Sequence edits to a nanobody directed at a Staphylococcus aureus YdeI/OmpD-associated protein

The starting design was a 123-residue nanobody, placed with two of its complementarity-determining loops, CDR2 and CDR3, against a YdeI/OmpD-associated family protein from Staphylococcus aureus. All structures and binding outcomes described here were computed, and none was measured.

Target sequence, possibly one domain of the protein: EKSGKKVEMKKTEEYVIPKELEAKFEEMPQLEASFYKLTPGRQHQYIYHIGQAKRSETRQKRVEKYINQILEGKGMHDK

Starting nanobody: QVQLQESGGGLVQAGGSLRLSCAASGRTDSINTMGWFRQAPGKEREFVTAIIMSSGRTNYADSVKGRFTISRDNAKNTAYLQMNSLKPEDTAVYYCAGNVGGISYRSRRYDYWGQGTQVTVSS

Backbone model:
Amino acid sequence: EKSGKKVEMKKTEEYVIPKELEAKFEEMPQLEASFYKLTPGRQHQYIYHIGQAKRSETRQKRVEKYINQILEGKGMHDK
Amino acid sequence: QVQLQESGGGLVQAGGSLRLSCAASGRTDSINTMGWFRQAPGKEREFVTAIIMSSGRTNYADSVKGRFTISRDNAKNTAYLQMNSLKPEDTAVYYCAGNVGGISYRSRRYDYWGQGTQVTVSS
């Protein structure tokens, strides 16, 4: 159906998913499952922070830093 | 239901240009990212480029940066791929792809696919 969710429908997820995060998802399918169970806002926080790094090595280190938080269903700033 | 229809493929000499189009029809509110993957014989389907229709943000595979340009026309729900300075290595079937989310280089993240259009670059 539809109709009454106009506010949610205007929020479009406009991300380029970092290759280093996607590579980790291929290595650890449970990480991908946990990541996409997060709210879109929490997904965006991780993607934005990881993608801000200009060097691939730094992006990879950021992915590894947050593996356990993502597996626990936590946003970037939780605890 | 979403239908993606590619056009513009063909045979061209090395150094030449082609322009591909991908028109989306049906329930187009299910798509916010449109792009292209390509598959050469004996190789896996690989990401070429994509555009986020709402913002115009793009991403390109390193092998095509500077030679290919993706663009959009939201009134027509259409994405365009301008391919310049074509090389024999660009020979492949080019598939239009779409999803509701962001740009991903992994083909499995795309829910909608065209039938493919052949691009052949002769030397």

Residues are numbered sequentially along each chain, without an antibody numbering scheme. CDR2 lay against the target loop running from Glu14 to Ile17. In CDR3, Ile103 formed backbone-to-backbone hydrogen bonds with target Tyr15 and Ile17, while Ser104 and Tyr105 met helical Glu22 of the target. The binder's Arg106, Arg108 and Arg109 converged on target Glu32. Each round edited the current lead, initially this design, and was judged against it.

Round 1. Bearing the edits Ile52 to Phe and Ser55 to Tyr, the binder was predicted to bind less strongly. In CDR2, Ile52 had rested against target Glu14 and Tyr15, and Ser55 had grazed Glu14. Two aromatic rings may have crowded this loop, but the variant could not be placed reliably, and it was set aside.

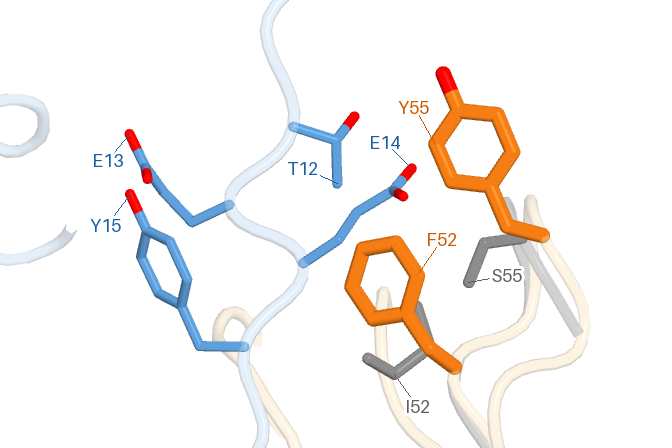
Ile52 to Phe and Ser55 to Tyr overlaid on the earlier pose near target Glu14 and Tyr15, with old side chains gray, new ones orange and target residues blue. Each close-up shows one of several predicted models, with close polar atoms joined by dashes; the text follows the consensus of the predictions, so the two can differ.

Round 2. What Gly102 to Asp and Ser104 to Leu produced was weaker predicted binding. Gly102 had lain at the fringe of target Glu13 and Tyr15, where an added carboxylate might be repelled by the glutamate. Leucine could not supply the side-chain hydrogen bond that Ser104 made to target Glu22. No dependable pose emerged, and neither edit was kept.

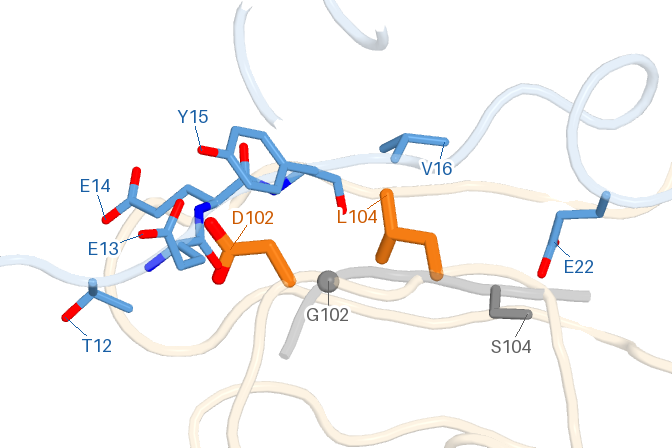
Gly102 to Asp and Ser104 to Leu overlaid on the earlier pose near target Glu13, Tyr15 and Glu22.

Round 3. With Ile52 to Phe, Ser55 to Ile and Arg106 to Phe, computed affinity declined relative to the current lead. Arg106 had lain along target Glu22, Phe25 and Glu26, forming salt bridges with Glu22 and Glu32. Phenylalanine offered those acids no charge, although the two CDR2 edits beside target Glu14 could also have been responsible. The pose was uncertain, and the lead stood.

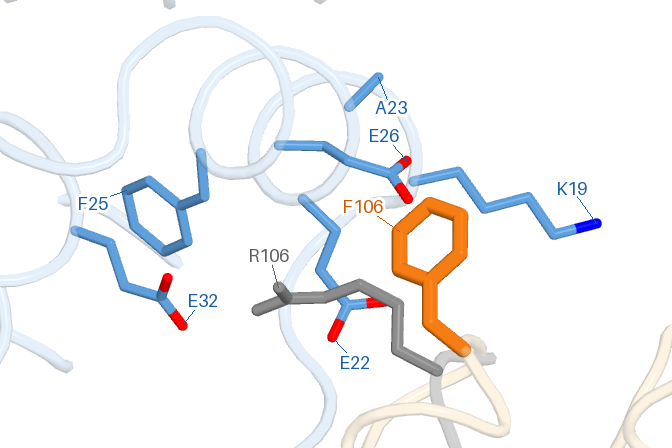
Arg106 to Phe with target Glu22, Phe25, Glu26 and Glu32.

Round 4. Following Ile103 to Lys and Tyr105 to Ser, the binder was expected to bind more weakly. The side chain of Ile103 had covered target Val16, and Tyr105 had leaned against target Lys19 and Glu22. A charge beside the valine and the loss of a broad ring plausibly weakened this packing, though no credible pose was available to confirm it. Both edits were dropped.

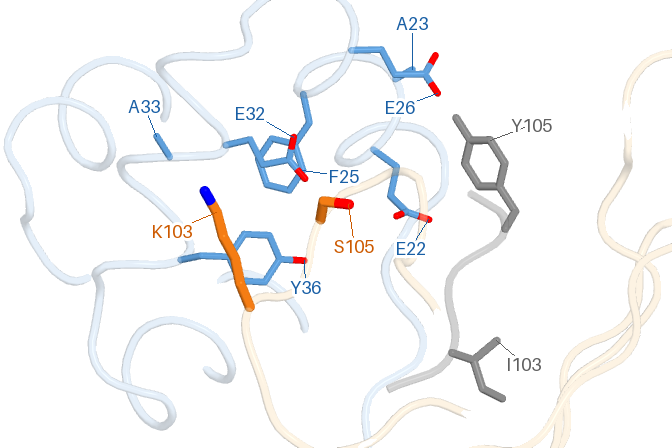
Tyr105 to Ser and Ile103 to Lys overlaid on the earlier pose, with target Glu22, Phe25, Glu32 and Tyr36.

Round 5. For Tyr105 to Ile with Arg108 to Trp, predicted affinity was compromised. Isoleucine offered less flat surface than tyrosine to target Lys19 and Glu22, and tryptophan could not reproduce the salt bridge from Arg108 to target Glu32. Either loss might explain the result, since the variant's placement was unresolved. The lead was unchanged.

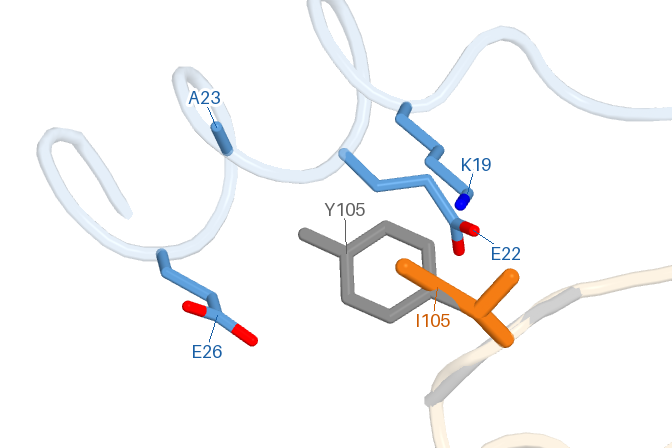
Tyr105 to Ile overlaid on the earlier pose near target Lys19 and Glu22.

Round 6. Following Gly102 to Asn and Arg108 to Tyr, modelled binding was reduced. Position 108 again lost the charge that paired with target Glu32, while a short polar side chain was added near target Glu13 and Tyr15. With no trustworthy pose, the two effects could not be told apart, and the variant was discarded.

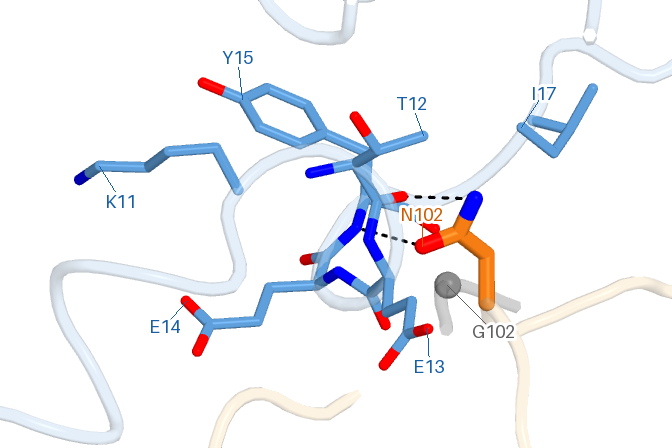
Gly102 to Asn with target Glu13, Tyr15 and Ile17.

Round 7. Bearing Ile103 to Asn, Arg106 to Leu and Arg109 to Asn, the binder was predicted to hold the target less strongly. Both arginines had paired with target Glu32, and Arg109 had also lain against target Tyr36. Removing their charges while placing an amide beside target Val16 probably eroded both electrostatic and nonpolar contact. The variant found no convincing position and was not retained.

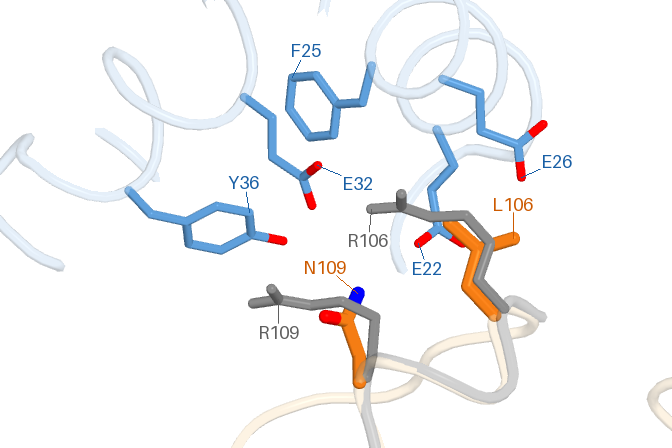
Arg106 to Leu and Arg109 to Asn overlaid on the earlier pose near target Glu22, Glu32 and Tyr36.

Round 8. What Asn32 to Lys, Gly102 to Met and Arg108 to Lys produced was tighter predicted binding. Where glycine had made only marginal contact, Met102 reached target Thr12, Tyr15, Ile17 and Ile47, a largely nonpolar patch suited to a long, flexible side chain. In CDR1, Lys32 settled against target Glu13, which asparagine had only skimmed. Lys108 preserved the salt bridge to target Glu32.

Elsewhere, binder Asp62 gained a salt bridge to target Lys19, while Arg106 lost its bridge to target Glu22 and its contact with Phe25. The methionine's new packing was an attractive explanation, but its contribution was not isolated. All three edits passed into the current lead.

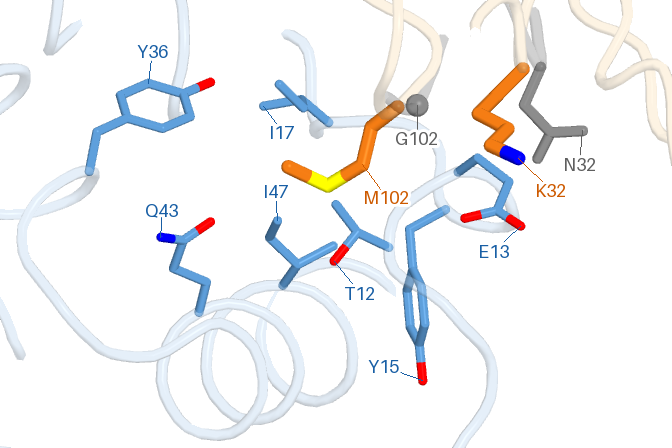
Gly102 to Met and Asn32 to Lys with target Thr12, Glu13, Tyr15, Ile17 and Ile47.

Round 9. With Ser104 to Gly, Tyr105 to Arg and Arg106 to Tyr, computed affinity fell far below that of the current lead. These consecutive residues had engaged the target helix around Glu22, with Arg106 now forming salt bridges to Glu26 and Glu32. Moving the arginine one position earlier conserved net charge but presumably misplaced it, and the serine hydroxyl was also gone. The pose became indeterminate, and the edits were rejected.

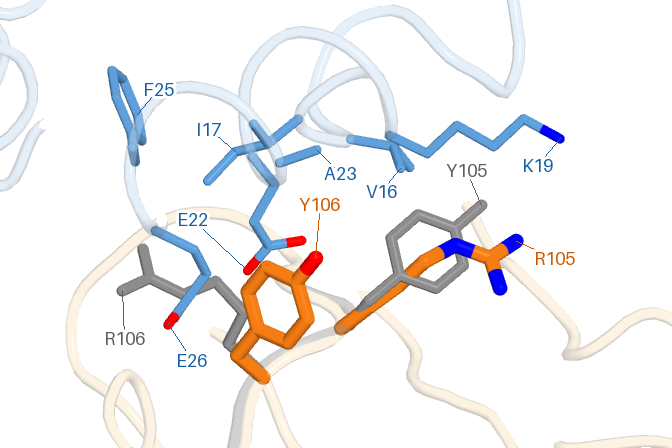
Arg106 to Tyr and Tyr105 to Arg with target Lys19, Glu22, Phe25 and Glu26.

Round 10. Following Ile52 to Phe and Asn99 to Ser, the binder was predicted to bind much more strongly. Ile52 had contacted target Glu13 and Glu14 in the current lead, whereas the broader Phe52 spanned Glu14, Tyr15 and Val16. Binder Ser55 gained hydrogen bonding to target Glu14, and Arg57 a salt bridge to it. In exchange, Arg57 and Asn59 gave up their packing against target Val16, and Lys32 its packing against Glu13.

Position 99 of CDR3 made no persistent target contact before or after, so Phe52 was the likelier cause, although an indirect effect of Ser99 remained possible. Phe52 had also appeared in rounds 1 and 3, but on the starting background and with Ser55 replaced, which suggested that its value depended on context. This variant became the current lead.

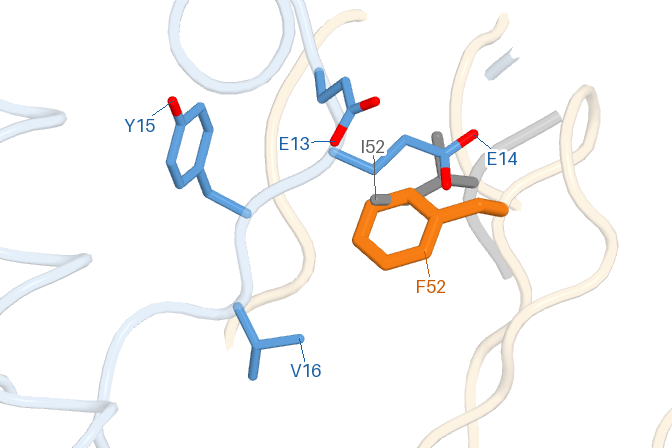
Ile52 to Phe with target Glu13, Glu14, Tyr15 and Val16.

Round 11. For Ser55 to Phe with Ser104 to Asp, predicted affinity was severely compromised. Ser55 had hydrogen-bonded to target Glu14 through both backbone and side chain, and Ser104 to target Glu22. Phenylalanine lacked the hydroxyl, while aspartate would set one negative charge against another. No reliable pose was obtained, and both serines were kept.

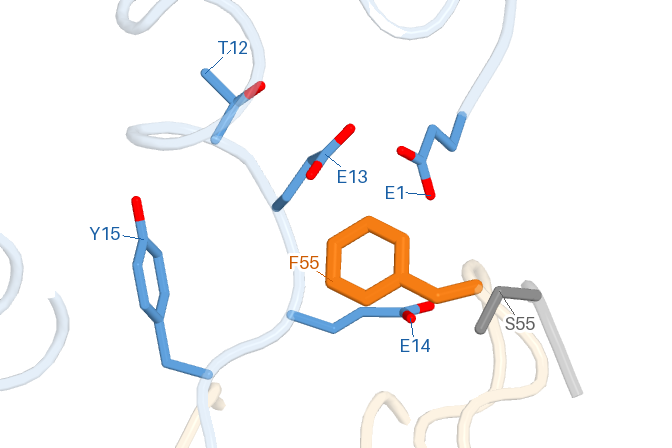
Ser55 to Phe overlaid on the earlier pose near target Glu13, Glu14 and Tyr15.

Round 12. Following Ile103 to Val and Tyr105 to Thr, modelled binding was greatly reduced. Both original residues had enclosed target Val16 in the current lead, and Tyr105 also touched target Lys19. Their backbone hydrogen bonds could in principle have survived, so the smaller side chains may have left too little packing. The variant's position was uncertain, and it went no further.

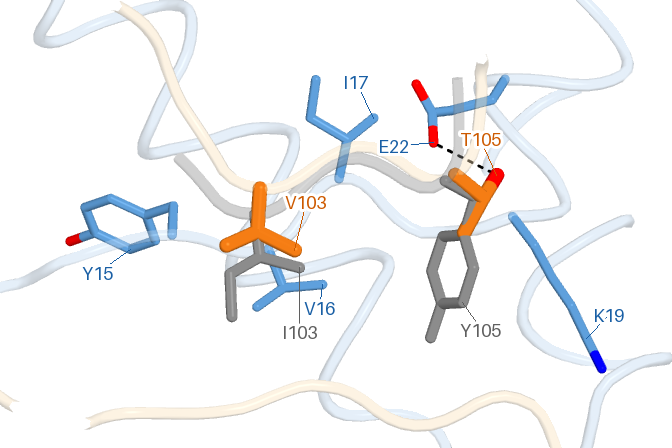
Ile103 to Val and Tyr105 to Thr with target Val16, Lys19 and Glu22.

Round 13. Bearing Ser55 to Val, Tyr105 to Leu and Arg109 to Lys, the binder was expected to bind far less strongly. The edits removed the hydroxyl facing target Glu14, the ring over Val16 and Lys19, and the guanidinium near Glu32 and Tyr36. Lysine retained the charge, but its adequacy could not be judged from a triple variant lacking a credible pose. The lead stood.

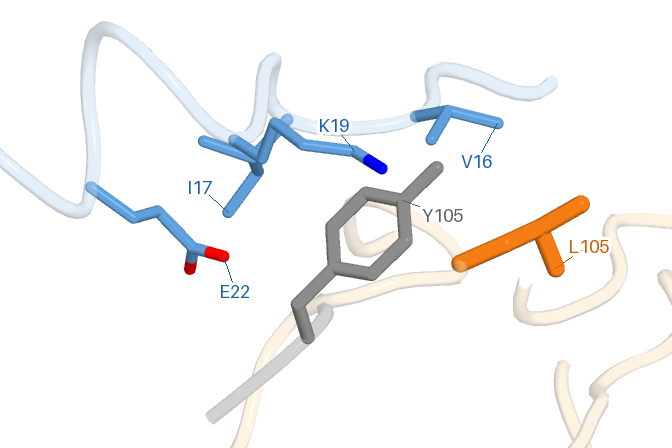
Tyr105 to Leu overlaid on the earlier pose near target Val16, Lys19 and Glu22.

Round 14. What Ser55 to Arg and Ser104 to Gln produced was much weaker predicted binding. Both new side chains could donate hydrogen bonds to glutamate, yet the variant could not be placed with confidence. The serines' bonds to target Glu14 and Glu22 may therefore have depended on a short reach as well as on polarity. Neither edit was adopted.

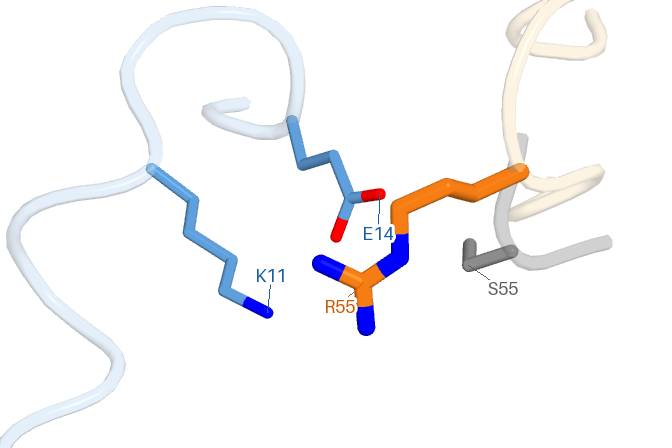
Ser55 to Arg with target Lys11 and Glu14.

Round 15. With Phe52 to Ile, Ile103 to Val and Arg109 to Tyr, computed affinity declined steeply relative to the current lead. The first two edits shrank side chains that contacted target Val16, and the third removed a charge paired with target Glu32. The outcome was consistent with a role for Phe52, but three edits and an unresolved pose could not establish one. The lead was retained.

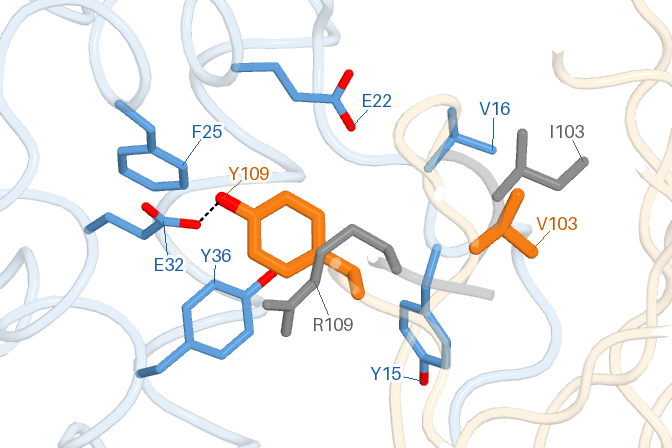
Arg109 to Tyr and Ile103 to Val with target Val16, Glu32 and Tyr36.

Round 16. Following Asn59 to Ser and Ser104 to Asn, the binder was predicted to bind far more weakly. Asn59 of CDR2 had only brushed target Val16, so suspicion fell mainly on position 104, where even a modestly larger amide might disturb the hydrogen bond to target Glu22. No dependable pose was available to test this reading, and both edits were abandoned.

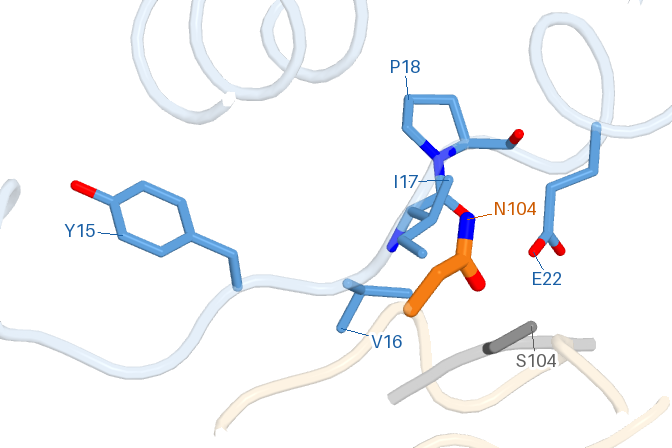
Ser104 to Asn overlaid on the earlier pose near target Val16, Ile17 and Glu22.

Round 17. For Met102 to Thr with Arg109 to Met, predicted affinity was compromised. Thr102 kept contact with target Tyr15 and added a hydrogen bond to its backbone, but no longer reached Ile17 or Ile47. Met109 only grazed target Ile17, Glu22 and Tyr36, and the salt bridge to Glu32 was lost. Binder Tyr105 also slipped off target Val16. The new hydrogen bond apparently did not repay these losses, and the lead was unchanged.

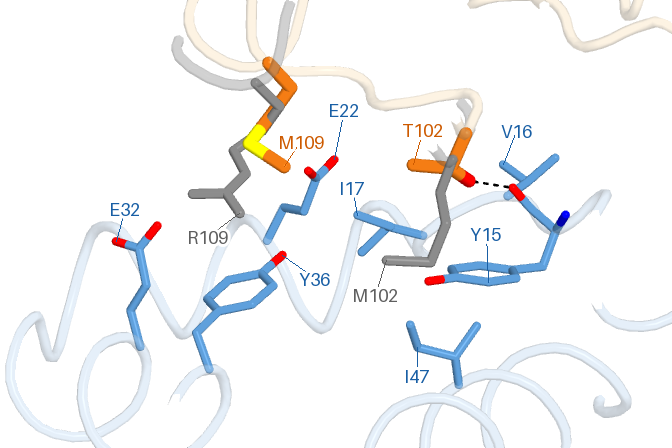
Met102 to Thr and Arg109 to Met with target Tyr15, Ile17, Glu32, Tyr36 and Ile47.

The best design overall came from round 10 and carried Asn32 to Lys, Ile52 to Phe, Asn99 to Ser, Gly102 to Met and Arg108 to Lys. It was predicted to bind far more strongly than the starting nanobody, although its modelled interface was only moderately certain.

Final nanobody: QVQLQESGGGLVQAGGSLRLSCAASGRTDSIKTMGWFRQAPGKEREFVTAIFMSSGRTNYADSVKGRFTISRDNAKNTAYLQMNSLKPEDTAVYYCAGSVGMISYRSKRYDYWGQGTQVTVSS

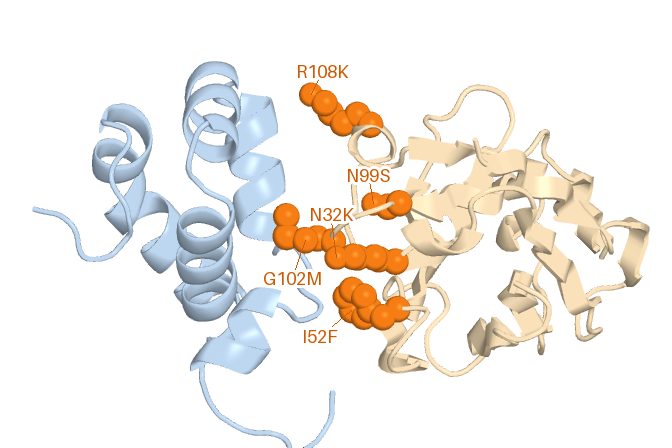
The final complex, with the target pale blue, the binder pale orange and side chains that differ from the start as orange spheres.

Because every round combined edits, the preferences at individual positions remained inferences. Along the target's Glu14 to Ile17 loop, the predictions favored generous nonpolar packing: an aromatic ring at binder position 52, a long hydrophobic side chain at 102 reaching target Ile47, and Ile103 and Tyr105 around target Val16, with the backbone of 103 paired to the loop. They favored small hydroxyl side chains at 55 and 104, facing target Glu14 and Glu22. Positive charge was favored at 57 beside target Glu14, and at 106, 108 and 109 around target Glu32, with lysine tolerated at 108. On this predicted evidence, a designer should avoid replacing either serine, trimming the side chains around target Val16, placing acids beside the target's glutamates, or exchanging the basic CDR3 residues for neutral ones.